# Changing a nanobody against a DUF6950 domain-containing protein

The target is the DUF6950 domain-containing protein from Colwellia psychrerythraea.

Target sequence: MSLSAVKKIIKDYKDKPFVWGENDCCLFAANTVLALTGKDLAVEFRGKYHTKLGAARALKKHGFTSIEQLLTAKLGQSIAPLTATYGDLALIENHQGELAAGIVFRSSVYCVGPQGLIQLPLSNVIHVWRVN

Starting nanobody, numbered sequentially along the chain: EVQLVESGGGLVQAGGSLRLSCAASGFIGSNNRNTWYRQAPGKEREWVAAIDSGGSTAYADSVKGRFTISRDNSKNTVYLQMNSLKPEDTAVYYCNVLNLNGLPGTSPYWGQGTQVTVSS

Folding the sequences together gives this model.
Amino acid sequence: MSLSAVKKIIKDYKDKPFVWGENDCCLFAANTVLALTGKDLAVEFRGKYHTKLGAARALKKHGFTSIEQLLTAKLGQSIAPLTATYGDLALIENHQGELAAGIVFRSSVYCVGPQGLIQLPLSNVIHVWRVN
Amino acid sequence: EVQLVESGGGLVQAGGSLRLSCAASGFIGSNNRNTWYRQAPGKEREWVAAIDSGGSTAYADSVKGRFTISRDNSKNTVYLQMNSLKPEDTAVYYCNVLNLNGLPGTSPYWGQGTQVTVSS
């Protein structure tokens, strides 16, 4: 896994608009993992929903009640948040206290929200998965 | 239907201690995370400390070594022990609880806040 590859992906997403099912926090994380590893965590979901409610329905349709359950099924057991490093996929609490997904880079987690790409502190991480 | 009530705030001299409580009523679920935030006048809300249902804790750098978060599951209550208080700790302290079995975008339940004022 390359520092420069993660940096390029973050740069490319800096100006992308938020769109449910194309560029949201989960799809940003999944698209980053796809670009880095060739594994598409979101193959069943990309382009299949256009609203927050639609995202929830898509997840339930595929037998998942939570994003944690989906990530565990696709990536295995989460690892200790203190071991988080570049390119890891994180579930994290955003500035509003809401559950979000993102990618670890440097001392932050990058997430796509309605206002675009944001940085969140590593202290806010709830769970992390090694994707490589 | 989850309600959170913070208590234990007040006026204290610099160097003093306070213990905040966050008591929950209603059903939260077995996989959750409690977080303390604070907000000083004219500033953005600041993440302070968190504890999950498994007992793992995390702290903001500004409070490490001075603040301790803990929970008593028998009372559905989370505590924030604040030692070596500084005037910079003056803020309204809010607790929340987030259900971790939710989807991204799941919102937490918030308390109303308790005022902490640290005089110099």
């Amino acid at each position: 896994m390359s520092l420069s590859a993660v940096k390029k992906i973050i740069k490319d997403y800096k100006d992308k608009p938020f769109v449910w099912g194309e560029n949201d926090c989960c799809l940003f994380a999944a698209n980053t993992v796809l670009a880095l590893t060739g594994k598409d965590l979101a193959v069943e979901f990309r382009g299949k929903y256009h609203t927050k409610l639609g995202a929830a329905r898509a997840l339930k349709k595929h037998g998942f009640t939570s994003i944690e359950q989906l990530l565990t099924a696709k990536l295995g057991q989460s690892i200790a948040p203190l071991t988080a490093t570049y390119g890891d996929l994180a579930l994290i609490e955003n500035h509003q206290g809401e559950l979000a997904a993102g990618i670890v880079f440097r001392s932050s987690v990058y997430c796509v929200g309605p206002q675009g790409l944001i940085q969140l502190p590593l202290s806010n991480v709830i769970h992390v998965w090694r994707v490589n | 239907e989850v309600q959170l009530v913070e208590s234990g705030g007040g006026l204290v001299q610099a160097g003093g201690s306070l213990r905040l409580s966050c008591a929950a009523s209603g059903f939260i679920g077995s996989n959750n995370r409690n977080t303390w935030y604070r907000q000083a006048p004219g500033k953005e809300r600041e993440w302070v400390a968190a504890i999950d249902s498994g007992g793992s804790t995390a702290y903001a750098d500004s409070v490490k070594g001075r603040f301790t978060i803990s929970r008593d599951n028998s009372k559905n209550t989370v505590y924030l022990q604040m030692n070596s208080l500084k005037p910079e700790d003056t803020a309204v302290y809010y607790c929340n609880v987030l259900n971790l079995n939710g989807l991204p975008g799941t919102s937490p339940y918030w308390g109303q806040g308790t005022q902490v004022t640290v005089s110099s």

Every structure and every judgment of binding here comes from computation, and none from experiment.

1. L103M is predicted to boost binding and becomes the baseline. In the binder's CDR3 loop, Leu103 rests against the target's helical residues Ala56 and Leu59, and Met103 keeps both contacts. Methionine is also nonpolar but is longer and more flexible, so it may settle more easily against this surface.

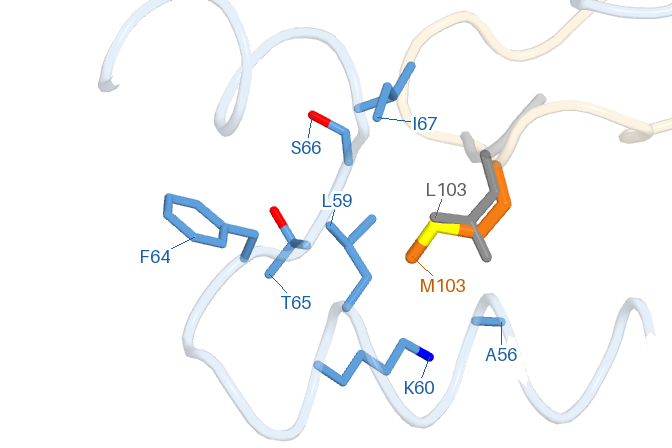
L103M, with the old side chain in gray, the new one in orange and target residues, including Ala56 and Leu59, in blue. The close-ups each come from a single predicted structure, whose polar contacts are dashed; the text follows the consensus of the predictions, so the two can differ.

2. S107T scores level with the baseline and is not kept. In CDR3, Ser107 hydrogen-bonds to target Glu98, whereas Thr107 simply lies against it. The even trade suggests that this hydrogen bond is dispensable.

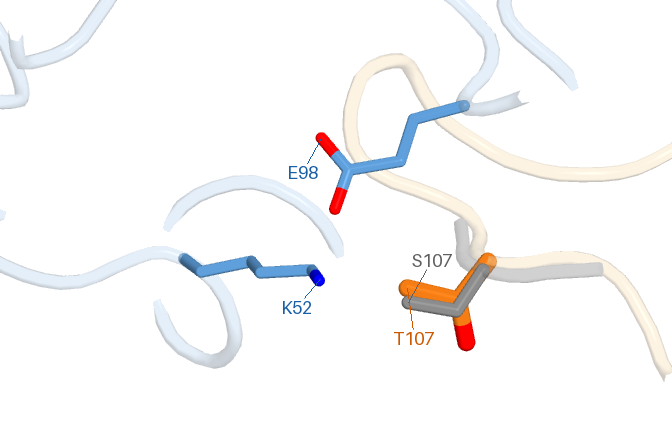
S107T with target Lys52 and Glu98.

3. A58N with M103N ranks far worse. In the baseline, Ala58 in CDR2 grazes target Ser123 and Met103 covers target Ala56 and Leu59, but the variant cannot be placed reliably. A polar amide would be a poor match for that nonpolar patch, although either change could be responsible.

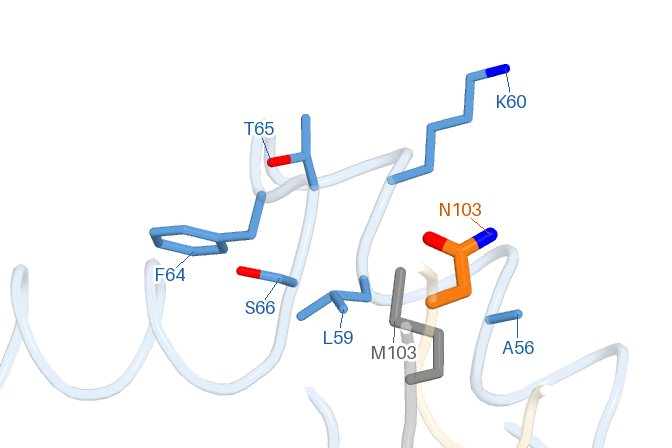
M103N near target Ala56, Leu59 and Phe64.

4. S107P is computed to be favorable and is carried forward. The serine's hydrogen bond to target Glu98 gives way to a faint touch. Binder Asn101 gains contact with target Ser66, and binder Pro104 with target Leu99, while Met103 leaves target Leu59 and binder Thr106 loses its backbone hydrogen bond to Leu99. Proline restricts the backbone, so the benefit may come from the shape of the whole loop.

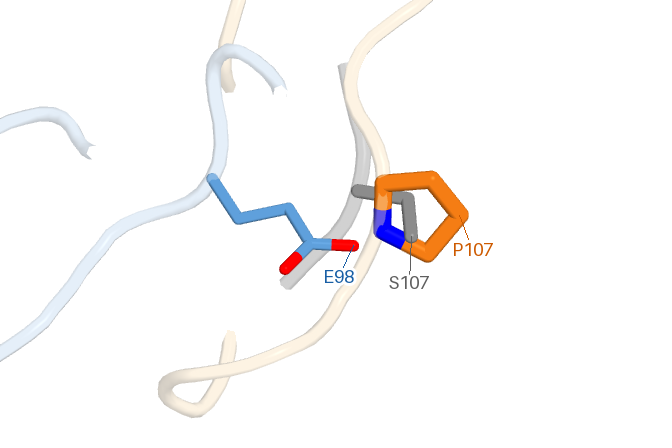
S107P beside target Glu98.

5. With T35K, predicted affinity is far lower. Thr35 in CDR1 sits against target Glu93 and hydrogen-bonds to it, and the lysine variant has no dependable bound structure. Opposite charges look attractive on paper, but lysine is probably too long for a site where threonine already reaches the glutamate.

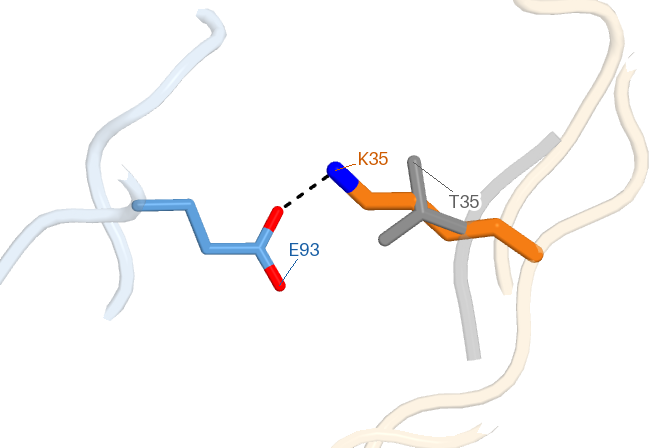
T35K beside target Glu93.

6. P104L scores far below the baseline. Pro104 in CDR3 nestles among target Cys25, Ile67 and Leu99, and with leucine the binder's placement becomes uncertain. Nonpolar character alone seems insufficient here, and the compact ring or the bend it imposes may be what matters.

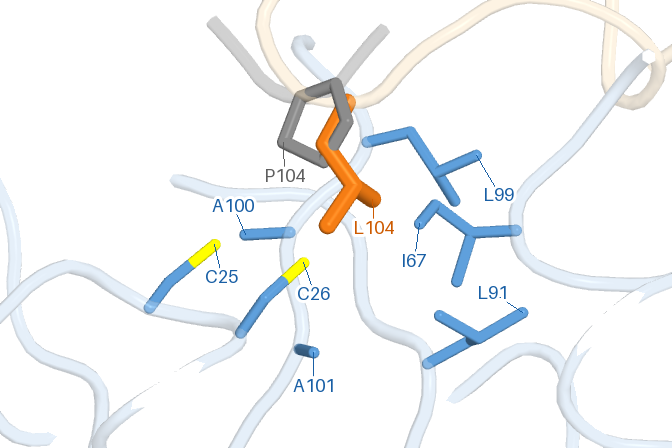
P104L among target Cys25, Cys26, Ile67 and Leu99.

7. N101F is predicted to diminish binding sharply. Asn101 in CDR3 touches Ser66 in a target loop, while the variant yields no trustworthy complex. A large aromatic ring may be hard to accommodate beside this small polar residue.

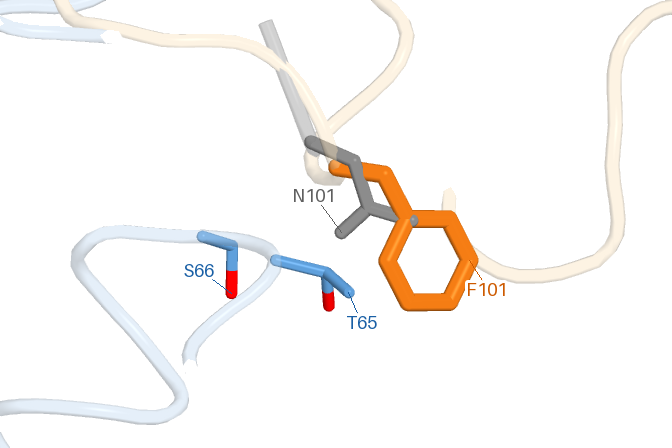
N101F with target Thr65 and Ser66.

8. L100S is computed to be strongly unfavorable. Leu100 in CDR3 makes a hydrophobic contact with Ile126 on a target strand, and the serine variant finds no well-defined position. Serine is likely too short and polar to cover the isoleucine.

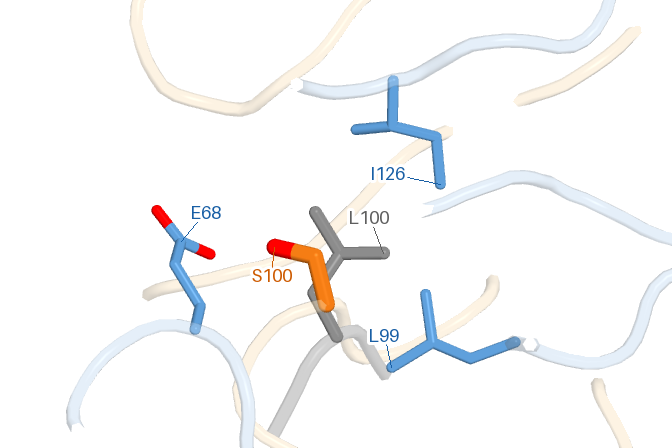
L100S with target Glu68, Leu99 and Ile126.

9. R33F ranks far worse than the baseline. Arg33 in CDR1 forms a salt bridge with target Glu93 and leans on target Ile126. The variant's contacts cannot be assigned with confidence, but phenylalanine has no charge to offer the glutamate, which plausibly explains the drop.

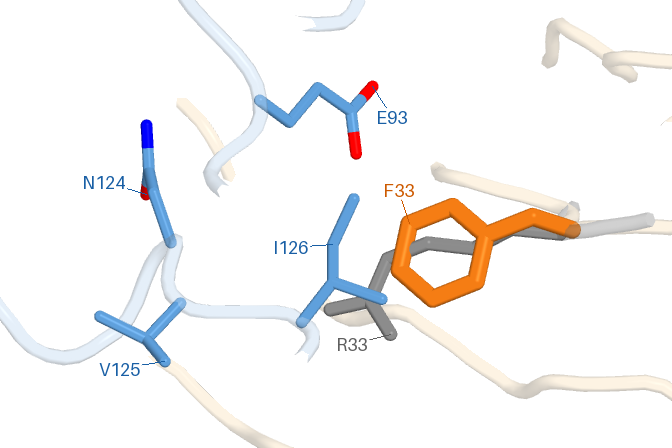
R33F, overlaid on the earlier design's pose, with target Glu93, Asn124 and Ile126.

10. A58S with L100I scores above the baseline, and both changes are kept. Where alanine only brushes target Ser123, Ser58 hydrogen-bonds to its backbone. Ile100 preserves the leucine's contact with target Ile126, and binder Arg33 gains a hydrogen bond to the backbone of target Asn124. Adding polar contacts while retaining the hydrophobic one is a reasonable explanation, though neither change can be credited separately.

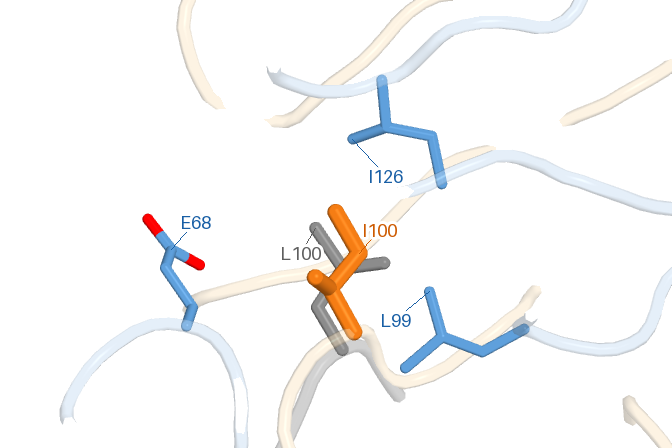
L100I with target Glu68, Leu99 and Ile126.

11. For G29P with M103T, predicted affinity is lower. Position 29 in CDR1 has no lasting target contact as either residue. Met103 by now lies against target Ala55 and Ala56, whereas Thr103 meets Ala56 and Leu59. Binder Arg33 shifts its hydrogen bond from the backbone of target Asn124 to that of Ser123, and binder Thr106 regains its bond to target Leu99. Binder Leu98 and Pro104 lose contact with target Glu98 and Leu99, respectively, so looser CDR3 packing may contribute.

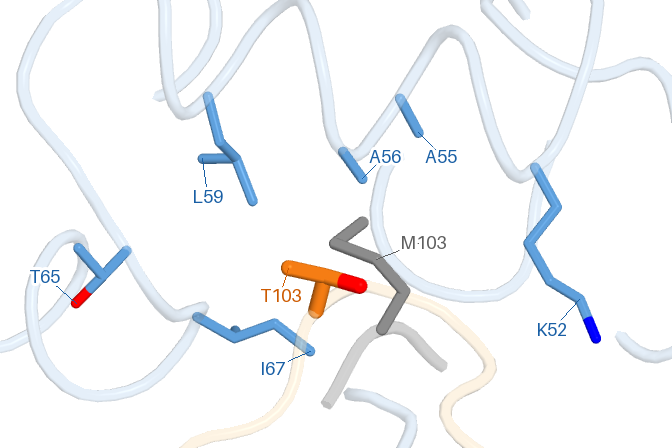
M103T near target Ala55, Ala56 and Leu59.

12. M103P scores far below the baseline. Proline keeps the contact with target Ala56 but gives up Ala55. Binder Arg33 again switches from target Asn124 to Ser123, and framework Tyr37 loses its hydrogen bond to the backbone of target Asn94. Binder Leu98 trades target Glu98 for Glu93, and Ile100 picks up target Leu99. A short, rigid residue here may both cover the helix poorly and distort the loop.

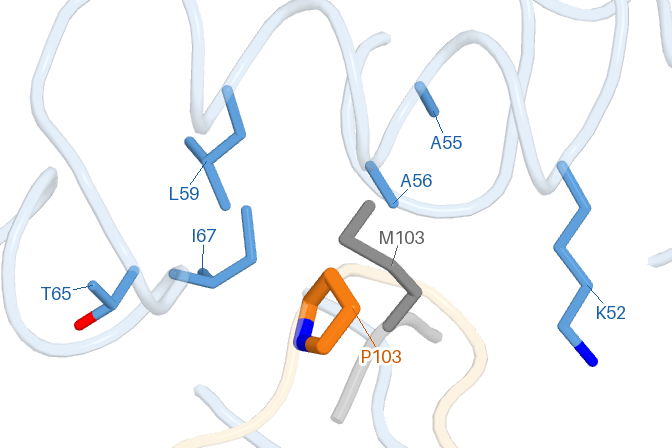
M103P near target Ala55, Ala56 and Leu59.

13. T35Q is predicted to diminish binding greatly. The baseline has Thr35 bonded snugly to target Glu93, but no convincing complex emerges with glutamine. Since glutamine can also donate hydrogen bonds, its extra length is the likelier problem, as with lysine.

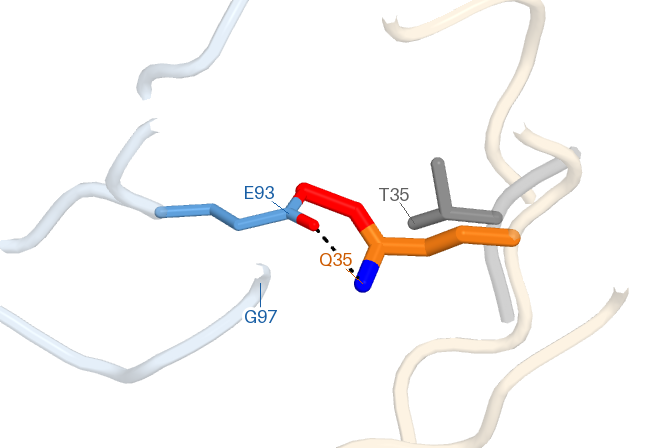
T35Q with target Glu93 and Gly97.

14. T57I with M103T is computed to be unfavorable. Neither residue at CDR2 position 57 engages the target consistently, and Thr103 retains target Ala56 while losing Ala55. Binder Thr106 recovers its backbone bond to target Leu99, but Arg33 and Tyr37 lose their bonds to target Asn124 and Asn94, and Asn101 parts from target Ser66. Suspicion falls on M103T, the change shared with variant 11.

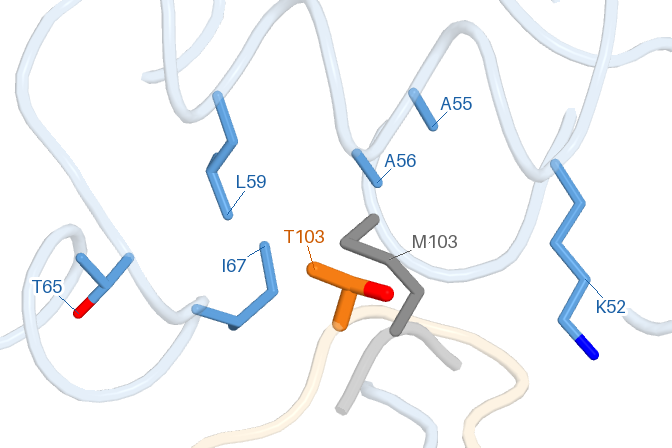
M103T with target Lys52, Ala55, Ala56 and Leu59.

15. T57I alone leaves predicted affinity essentially unchanged, so the baseline stands. Isoleucine, like threonine, makes no persistent target contact. This is a useful control, because it points to M103T as the source of the loss in variant 14.

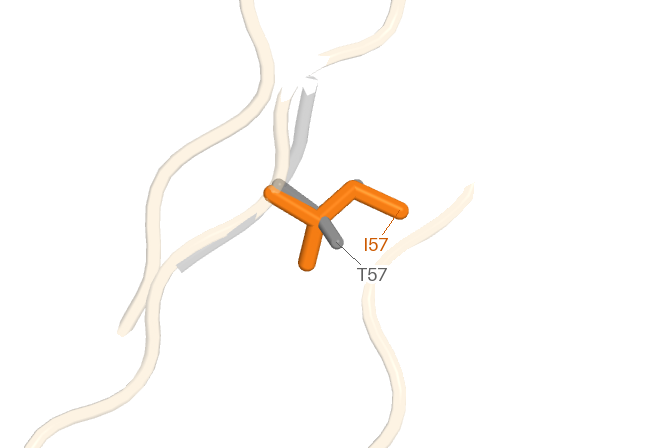
T57I, with no target residue near enough to draw.

16. T35K, now made on the current baseline, again ranks far worse. Thr35 still touches and hydrogen-bonds to target Glu93, and the lysine variant again lacks a reliable placement. The changes at binder positions 58 and 100 do not appear to make room for it.

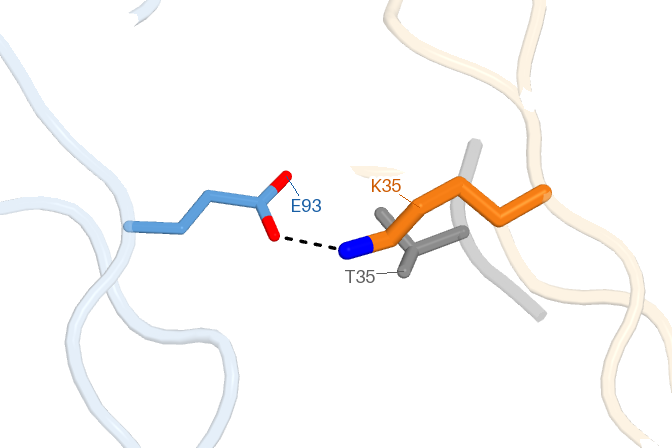
T35K next to target Glu93.

17. With G29P and T57I together, predicted affinity is higher, and both join the baseline. Neither position holds a stable target contact before or after, so the contacts do not explain the gain. Proline may stiffen CDR1, but although T57I alone is neutral, G29P is not tested alone and the effect could require the pair.

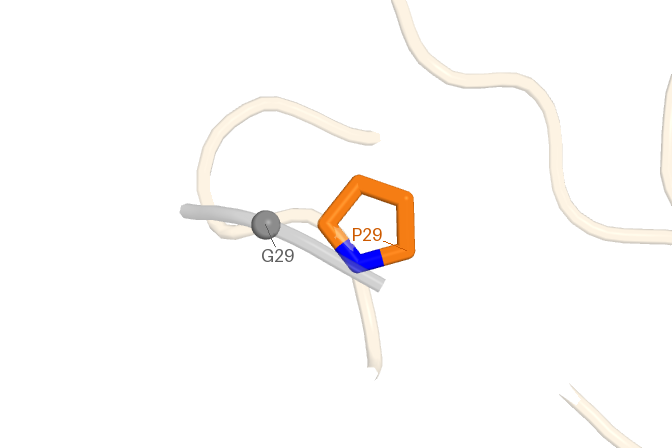
G29P, with no target residue near enough to draw.

18. T35N with Y59F is computed to be highly unfavorable. In the baseline, Thr35 bonds to target Glu93 and CDR2 Tyr59 only skims target Ser123. How the variant would sit is uncertain. The earlier results at position 35 make T35N the likelier cause, but Y59F cannot be excluded.

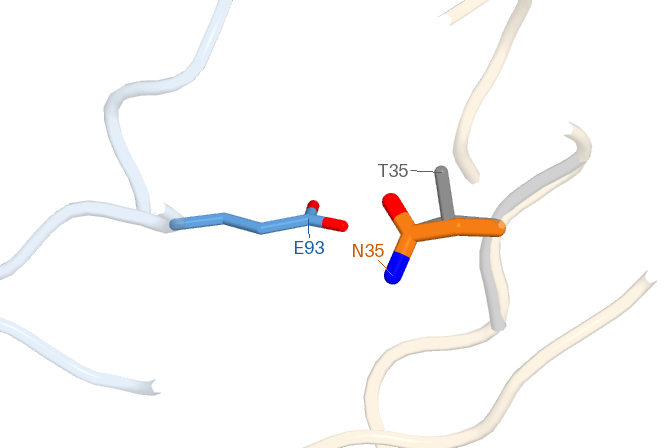
T35N, overlaid on the earlier design's pose, beside target Glu93.

The best design overall is variant 17, which carries G29P, T57I, A58S, L100I, L103M and S107P. It ranks far better than the starting nanobody, and its interface is predicted with confidence.

Final sequence: EVQLVESGGGLVQAGGSLRLSCAASGFIPSNNRNTWYRQAPGKEREWVAAIDSGGSISYADSVKGRFTISRDNSKNTVYLQMNSLKPEDTAVYYCNVLNINGMPGTPPYWGQGTQVTVSS

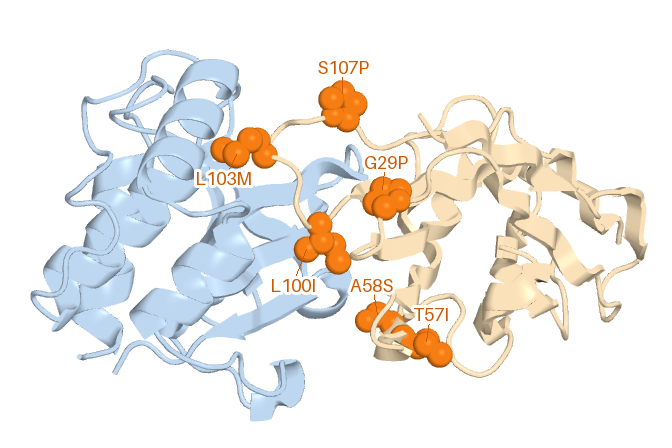
The final complex, with the target in pale blue, the binder in pale orange and side chains that differ from the start as orange spheres.

Against this target, the predictions favor a binder that surrounds target Glu93 with polar partners. In the final model, binder Arg33 supplies the positive charge, while Thr35 and framework Tyr37 and Trp47 supply hydrogen bonds. Position 35 appears to need a short side chain such as threonine. A small hydroxyl at binder position 58 reaches the backbone of target Ser123.

In CDR3, the predictions favor closely fitted nonpolar residues: leucine or isoleucine at 100 against target Ile126, flexible methionine at 103 against target Ala55 and Ala56, and proline at 104 among target Cys25, Ile67 and Leu99. The backbone of binder Gly105 ties the loop to target Lys52 and Leu99. Proline at 107 and the Pro29 and Ile57 pair are also favored, despite little or no direct contact.

The changes computed to be worth avoiding are phenylalanine at 33 or 101, long side chains at 35, serine at 100, proline and probably short polar residues at 103, and leucine at 104.